Target, the DNA polymerase III sliding clamp: MRTHRAGQKRLEISVRKSTTATPRKSPAKRAPRRAAAKKSVDTIAVASTELERAIARVKAFACTDESLPAINAVALQLRNRILTLVATDRFTLGANIIHPVFLEDDMSLPDDFEVVIRLVELPILLGALKRCNSKALNRVELQIADGQVIVDGVRIGDASLSGKYPKWRQIIENAEREATAAPEFGEVAMNPAYLRRFAAIKPRPVMRVSTPSKPVIATSDDFVGVLMPVRMTGSRADVLSQLGISVAQDKTAGAA

Starting design, a 63-residue minibinder: MEDMTYKEYVEKYKEDVEEEVEEDGKDIDDLTNNQISNYIFIEWGDAWWEFASQYAYLDEEEE

Co-folded model of the target and the binder:
């Protein structure tokens, strides 16, 4: 199927085939488990209510199709000292930062990790968080163990999925790099059901629209989301014209 | 229209994820199109999102 250029040039360019065959195993973020110079920390503490809120926000973005196990889940990731909960269904994405709680001067964190928590496990995690919150001062310790997290004695996460979560940060980084700062006449078509997934995000997210074919990036306090636009079809001027409303392009190039 | 169908998208990139599927102990010929495209999404999310912007509308008709 080498060169049938049925005008599909942009699809050929958008696929980075030269990089696909190789890196599956190398990027697993758990490989460099060097002993920290000081200690082998395997716990991270967070506010129980902050984690509960992150789950409630992010879960709406998760895929509900159990045949796609890596994204039929939320992922808890520590990377470069930033703890994040993320979910995606390939059409939208939501990620929420969770702030570690430190005791006094001890700012130690585990090595970078990823725990993929299947949606079916979330009620168990939420139950554990409620028990911790009712016993103590809004604090939970998360013990990280080989692709799983232990909370209040309960082990959560699918270790076989650790390291197999989509490279979602790269998607956002690429979109931000290519974004136009302020399109003067930008229009984007959206599936309204995707917008509804953002309803729980407070403060209201700022939705950045760059071009009609690039992802819409949503931001709020501790939150970043992605919404895939849909293609615009037809001419929106048709309905305005039928209503007798003049638009910025009154000189209609004459439909010949 | 020069848009690629979902089946054509999956077939075009199917071989690019064959190693990942085999590392998971699966046979790619037993996978659904959604499963194969998810392997593509994991590695090349940008390609999926460029294609899927048109497809998001098509999926709504299967309800």
């Amino acid at each position: 199927m080498r060169t049938h250029r049925a005008g599909q040039k942009r699809l050929e360019i958008s696929v980075r085939k030269s990089t696909t065959a190789t890196p599956r195993k190398s990027p697993a973020k758990r490989a460099p488990r060097r002993a920290a110079a000081k200690k082998s920390v395997d716990t991270i503490a967070v506010a129980s209510t902050e984690l509960e809120r992150a789950i409630a926000r992010v879960k709406a973005f998760a895929c509900t199709d159990e045949s796609l196990p890596a994204i039929n889940a939320v992922a808890l990731q520590l990377r470069n000292r930033i703890l994040t909960l993320v979910a995606t269904d390939r059409f939208t994405l939501g990620a929420n930062i969770i702030h570690p709680v430190f005791l006094e001067d001890d700012m130690s964190l585990p090595d970078d990790f990823e725990v993929v928590i299947r949606l079916v496990e979330l009620p168990i995690l939420l139950g554990a968080l409620k028990r911790c919150n009712s016993k103590a001062l809004n604090r939970v310790e998360l013990q990280i163990a080989d692709g799983q997290v232990i909370v209040d004695g309960v082990r959560i996460g699918d270790a076989s999925l650790s390291g197999k979560y989509p490279k979602w940060r790269q998607i956002i980084e690429n979109a931000e790099r290519e974004a136009t700062a302020a399109p003067e006449f930008g229009e984007v078509a959206m599936n309204p059901a995707y917008l509804r997934r953002f309803a729980a995000i407070k403060p209201r997210p700022v939705m950045r629209v760059s071009t009609p074919s690039k992802p819409v990036i949503a931001t709020s306090d501790d939150f970043v989301g992605v919404l895939m636009p849909v293609r615009m079809t037809g001419s929106r001027a048709d309905v305005l014209s039928q209503l007798g409303i003049s638009v910025a392009q009154d000189k209609t190039a004459g439909a010949a | 229209m020069e848009d690629m169908t979902y089946k054509e998208y999956v077939e075009k990139y199917k071989e690019d994820v064959e190693e990942e599927v085999e590392e998971d102990g699966k046979d790619i010929d037993d996978l659904t199109n959604n499963q194969i495209s998810n392997y593509i999404f994991i590695e090349w999310g940008d390609a999926w999102w460029e294609f899927a912007s048109q497809y998001a509308y098509l999926d709504e008709e299967e309800e």

The site consisted mostly of target loops, with Gln170, Ile171 and Asn174 contributed by a helix. The binder met it mainly through its second and third helices. Binder Phe41 lay against target Thr88, Arg90, Pro166 and Ile171, Trp48 against Arg90 and Phe91, and Trp49 against Pro215, Val226 and Met228. Binder Asp3, Asp24 and Glu43 formed salt bridges with target Arg231, Lys164 and Lys167, respectively. Throughout, residues numbered up to 63 belong to the binder and higher numbers to the target. All structures and effects on binding described here were computed, and none was measured.

The first mutant combined Tyr13→Glu with Phe41→Tyr and was far less likely to bind, by the model, than the starting design. It could not be placed on the target with confidence, so its contacts were unknown. Tyr13, in the first helix, had made no lasting contact, whereas Phe41 had occupied a largely nonpolar patch. An added hydroxyl may have been hard to bury there, although a glutamate at 13 could also have disturbed the binder's fold. The starting design remained the running best.

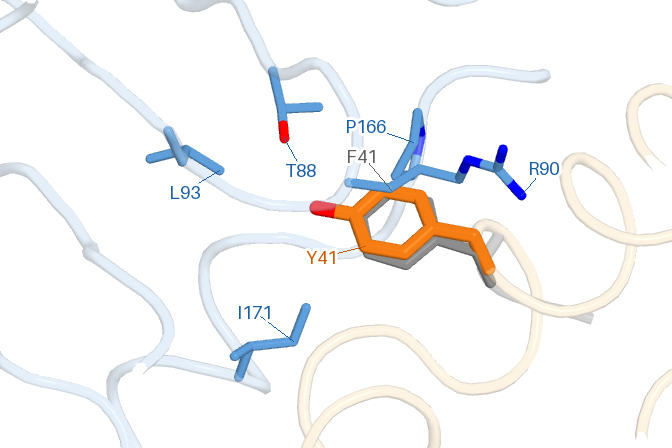
Phe41→Tyr, laid onto the earlier design's pose, near target Thr88, Arg90, Pro166 and Ile171, with the old side chain gray, the new one orange and target residues blue. Throughout, dashed lines are the polar contacts of just the one model drawn; a bond that most other predictions lack is treated as absent in the text.

Gly45→Pro was predicted to strengthen binding and became the running best. Near the start of the third helix, the glycine had only grazed target Ile171, while the proline ring rested against both Lys167 and Ile171. The binder also repositioned, gaining hydrogen bonds from Asn34 to target Asp65 and between the backbones of Ile42 and target Lys167, and bringing Trp49 against Leu227. Proline suits the first turn of a helix, and it probably both stiffened the backbone and filled space that glycine had left empty.

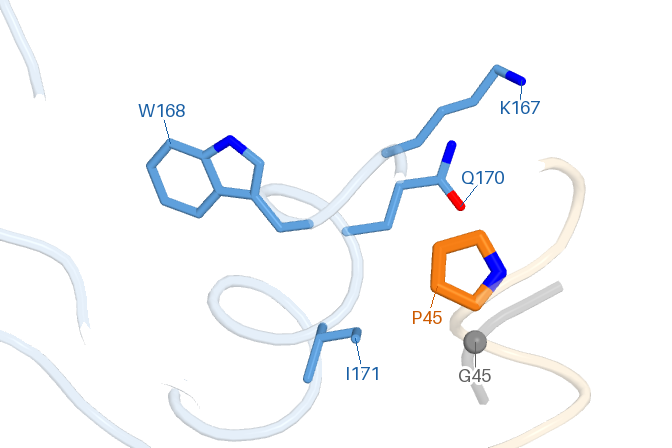
Gly45→Pro with target Lys167, Trp168, Gln170 and Ile171.

The mutant carrying Glu43→Tyr and Leu58→Gly was predicted to bind worse and was dropped. Tyrosine gave up the salt bridge to target Lys167 for glancing contact with Lys164 and Lys167. In the binder's tail, Leu58 had made no persistent contact, and Gly58 only brushed Asn191 and Tyr194. As the binder moved, its Asn38 also came away from target Ile71. The decline could not be assigned to either swap alone.

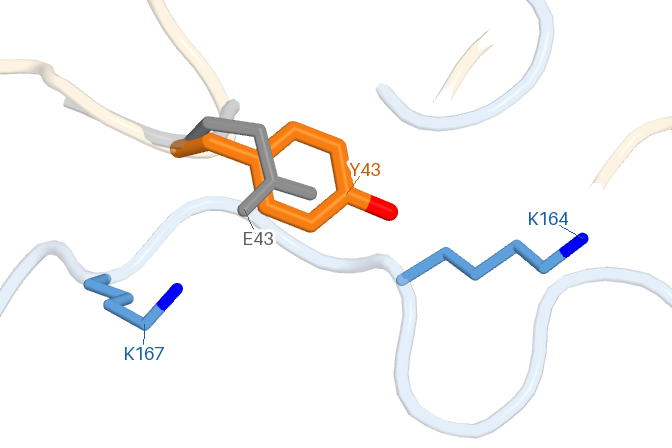
Glu43→Tyr with target Lys164 and Lys167.

With Asp46→Asn, the binder was more likely to bind, by the model, and this swap was carried forward. The aspartate, in the third helix, had touched target Gln170 and hydrogen-bonded to Asn174. In a shifted pose, the asparagine lay against both residues and bonded to the backbone of Gln170. Unlike a carboxylate, an amide can donate a hydrogen bond to a backbone carbonyl and is less costly to shield from water. Either property could have helped against this uncharged part of the target helix.

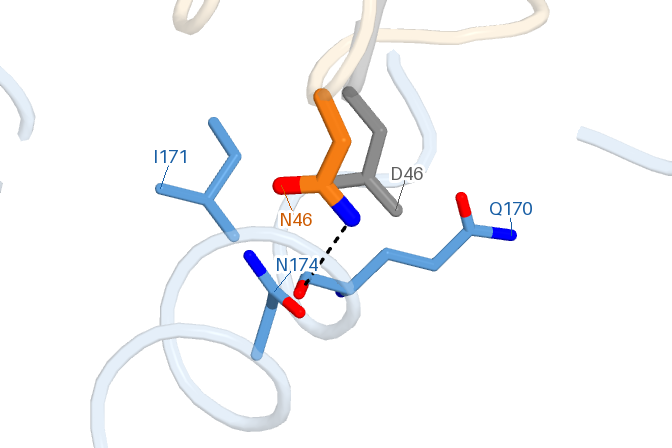
Asp46→Asn with target Gln170, Ile171 and Asn174.

Trp49→Phe left predicted binding about the same, so the tryptophan stayed. The smaller ring kept target Ile171, Pro215 and Met228, lost Phe91, Val226 and Leu227, and picked up Arg90. The binder also resettled so that its Glu50 formed a salt bridge with target Lys214, which may have offset the reduced nonpolar coverage.

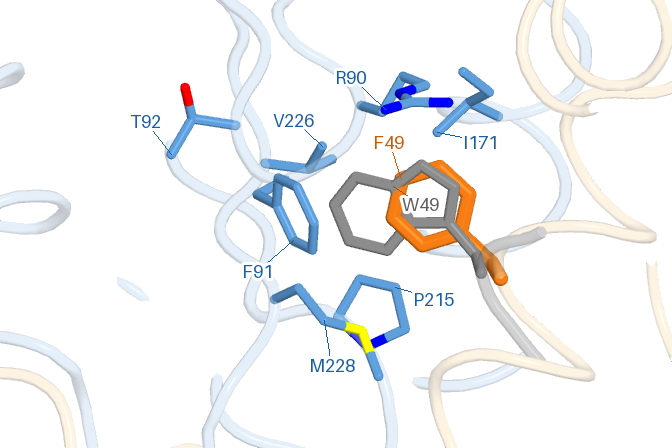
Trp49→Phe with target Arg90, Phe91, Ile171, Pro215, Val226 and Met228.

Glu43→Met together with Asn46→Leu was predicted to bind about as well as the running best and was not kept. Methionine made only marginal contact with target Lys167, and both the salt bridge and the neighboring backbone bond from Ile42 disappeared. Leucine still lay against Gln170 and Asn174, though without a hydrogen bond. Unless the swaps compensated for each other, none of these polar links was essential, and the earlier gain at 46 may have owed much to removing the charge.

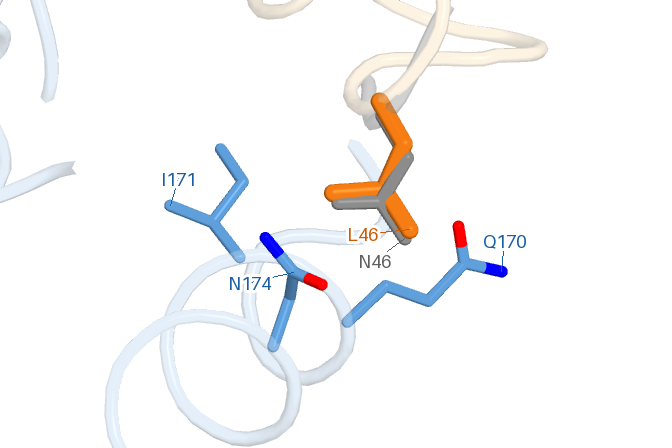
Asn46→Leu with target Gln170, Ile171 and Asn174.

Pairing Glu43→Gly with Ser53→Pro likewise made little predicted difference, and the running best stood. The salt bridge to target Lys167 was again lost. In the third helix, Ser53 had bonded to the backbone of target Ser213, whereas proline, in an altered pose, leaned on Met228 and made a backbone-to-backbone bond with Arg231. Two mutants had now lacked the Glu43 salt bridge without evident cost, suggesting that its loss alone did not explain the decline of the Tyr43 mutant.

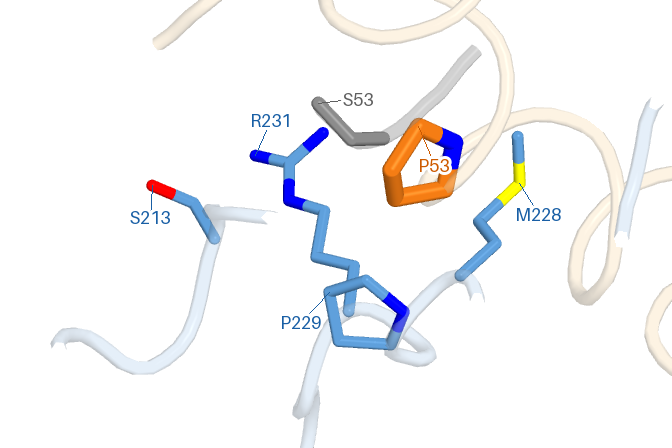
Ser53→Pro with target Ser213, Met228, Pro229 and Arg231.

Glu63→Thr was predicted to have essentially no effect on binding and was left behind. Neither side chain at the binder's C-terminus engaged the target consistently. Binder Pro45 picked up a contact with target Gln170, but no benefit followed.

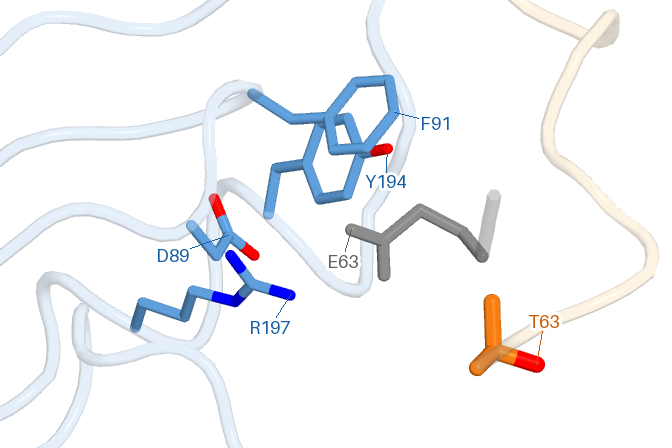
Glu63→Thr with target Asp89, Phe91, Tyr194 and Arg197.

After Asp3→Asn, the binder was about as likely to bind, by the model, and the running best was unchanged. In the running best, the starting salt bridge from this N-terminal loop to target Arg231 had already faded to a fleeting touch. Asparagine lost even that as the binder shifted, so the charge had apparently contributed little.

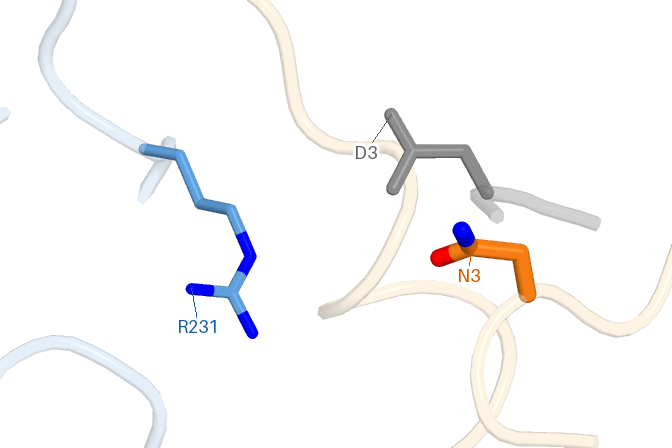
Asp3→Asn with target Arg231.

The mutant with Glu20→Gln and Asn34→Arg showed no clear change in predicted binding and was also set aside. Position 20, in the first helix, had no stable contact in either form. In the second helix, Asn34 had hydrogen-bonded to target Asp65 and Arg90. Arginine reached Leu68 and formed a salt bridge with Asp65, but it also brought a positive charge close to Arg90, and the attraction and repulsion may have canceled.

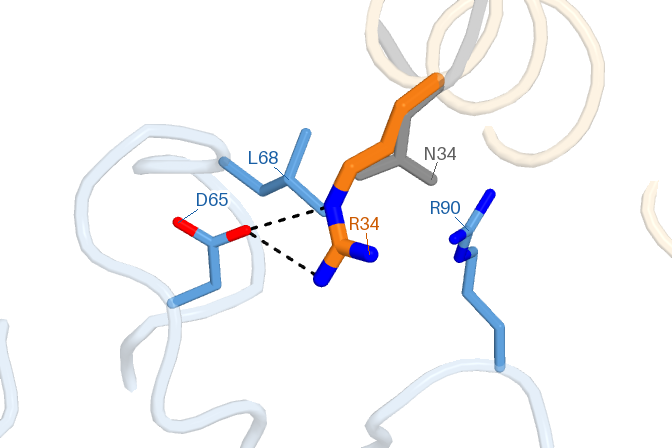
Asn34→Arg with target Asp65, Leu68 and Arg90.

Asp3→Lys combined with Ser53→Asn was predicted to bind better, and both swaps entered the running best. Lys3 made no lasting target contact. Where serine had bonded only to the Ser213 backbone, Asn53 rested against Ser213, bonded to the backbone of target Pro229, and engaged Arg231 through both its side chain and its backbone. The binder moved, bringing its Tyr57 against target Thr233. The longer amide, able to donate and accept hydrogen bonds along this loop, seemed the likelier source of the gain, though it was not tested alone.

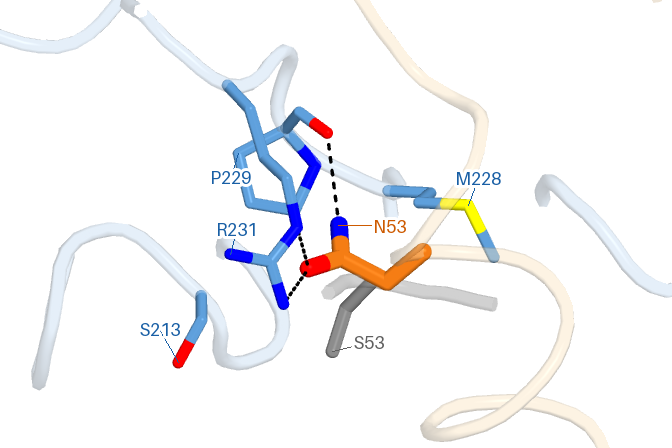
Ser53→Asn with target Ser213, Met228, Pro229 and Arg231.

Introducing Asn38→Val and Asp59→Glu was predicted to strengthen binding, making this mutant the running best. Asn38, in the second helix, had by then touched only target Leu68, whereas valine nestled against Leu68, Ile71 and Arg90. In the adjusted pose, binder Gln35 regained its starting contacts with Leu68 and the Ser67 backbone, while the Asn34 bond to Arg90 and the Tyr57 contact with Thr233 were lost. Position 59 stayed clear of the target. A better match between valine and this nonpolar patch was therefore the plausible explanation, although the swaps were not separated.

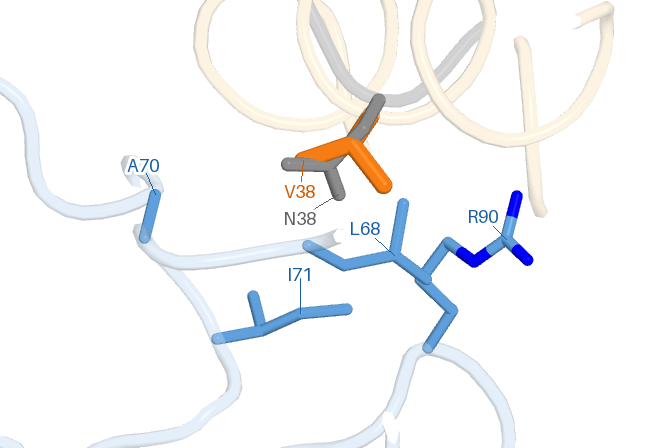
Asn38→Val with target Leu68, Ala70, Ile71 and Arg90.

The combination of Ser37→Arg and Pro45→Arg was predicted to bind far worse and was discarded. No reliable complex emerged. Ser37 had hydrogen-bonded to target Arg90, and Pro45 had fitted against Lys167, Gln170 and Ile171. Each swap put a long, positive side chain where a compact one had faced a positive target residue, so crowding or repulsion at either position could have been responsible.

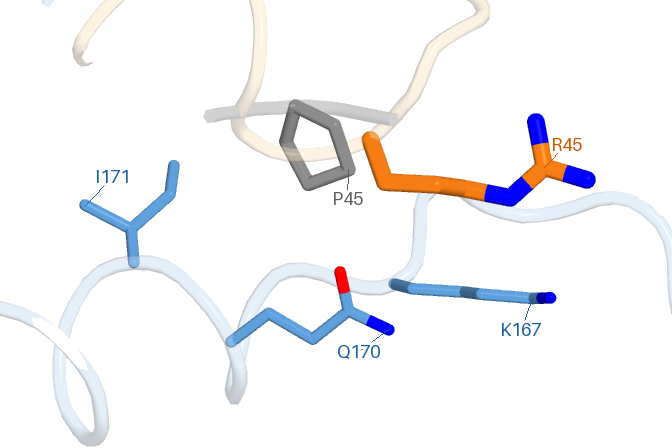
Pro45→Arg, laid onto the earlier design's pose, with target Lys167, Gln170 and Ile171.

Glu63→Lys made the binder neither more nor less likely to bind, by the model, and was not adopted. The binder's placement changed, but lysine, like glutamate and threonine before it, found no regular partner on the target.

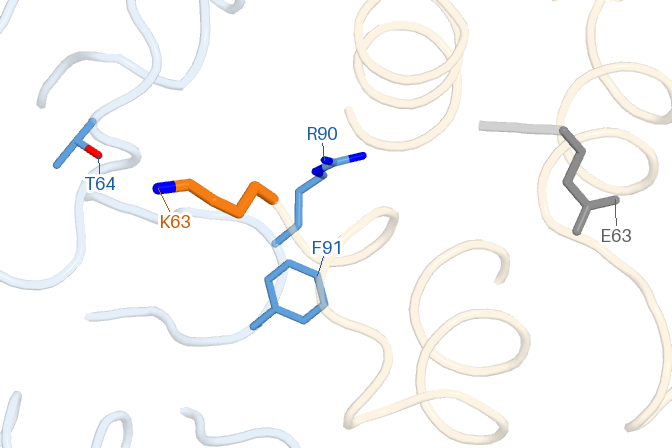
Glu63→Lys, with the old binder laid onto the new pose, alongside target Thr64, Arg90 and Phe91.

Val38→Ala with Asn46→Val was predicted to weaken binding, and the running best was retained. Alanine kept target Leu68 but no longer reached Ile71 or Arg90. Val46 lay against Gln170 and Asn174 without the bond to the Gln170 backbone. As the binder shifted, Gln35 lost its bond to target Ser67 and Asn34 recovered one to Arg90. Because leucine had been tolerated at 46, the shorter side chain at 38 was the stronger suspect, although valine's branching could also have suited the helix at 46 poorly.

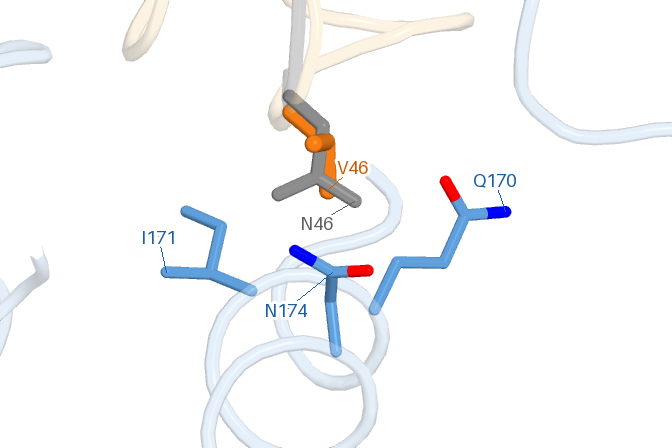
Asn46→Val with target Gln170, Ile171 and Asn174.

The best design overall carried Asp3→Lys, Asn38→Val, Gly45→Pro, Asp46→Asn, Ser53→Asn and Asp59→Glu. It was predicted to bind far better than the starting design, with a confidently modelled interface.

Final design: MEKMTYKEYVEKYKEDVEEEVEEDGKDIDDLTNNQISVYIFIEWPNAWWEFANQYAYLEEEEE

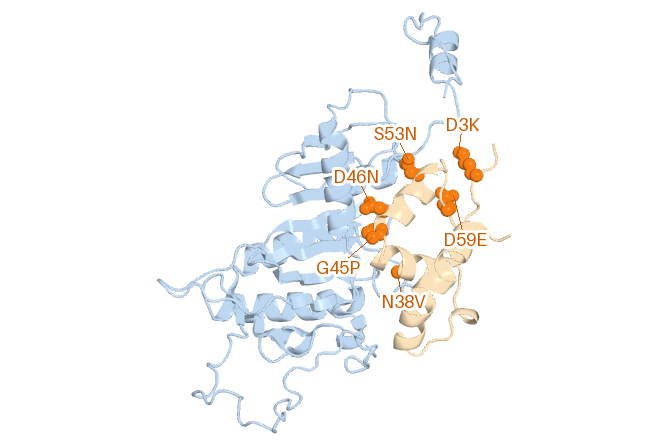
The whole final complex, with the target pale blue, the binder pale orange and side chains that differ from the start shown as orange spheres.

Taken together, the predictions favored a nonpolar core on the binder's second and third helices. Phe41 covered the patch around target Pro166 and Ile171, Trp48 lay against Arg90 and Phe91, and an aromatic ring at 49, either tryptophan or phenylalanine, covered Pro215 and Met228. Ile42 and Ala52 added to this core but, like Trp48, were never varied. Beside it, the model preferred proline at 45 and, on the evidence of paired swaps, a side chain at 38 that was nonpolar and large enough to reach Ile71, as valine was.

At the rim, the predictions favored an uncharged residue at 46, with asparagine retained and leucine tolerated, and probably asparagine at 53, which in the final design bonded to the Ser213 backbone and, through its own backbone, to Arg231. The Glu43 salt bridge appeared dispensable, and charge at 3 or 63 seemed to matter little. The changes to avoid most, by the model, were arginines at 37 and 45, facing target Arg90 and Lys167, and tyrosine at 41 with glutamate at 13. The Tyr43 and Gly58 pair and the Ala38 and Val46 pair were less severely disfavored, and in each case the evidence applied to the pair rather than to a single swap.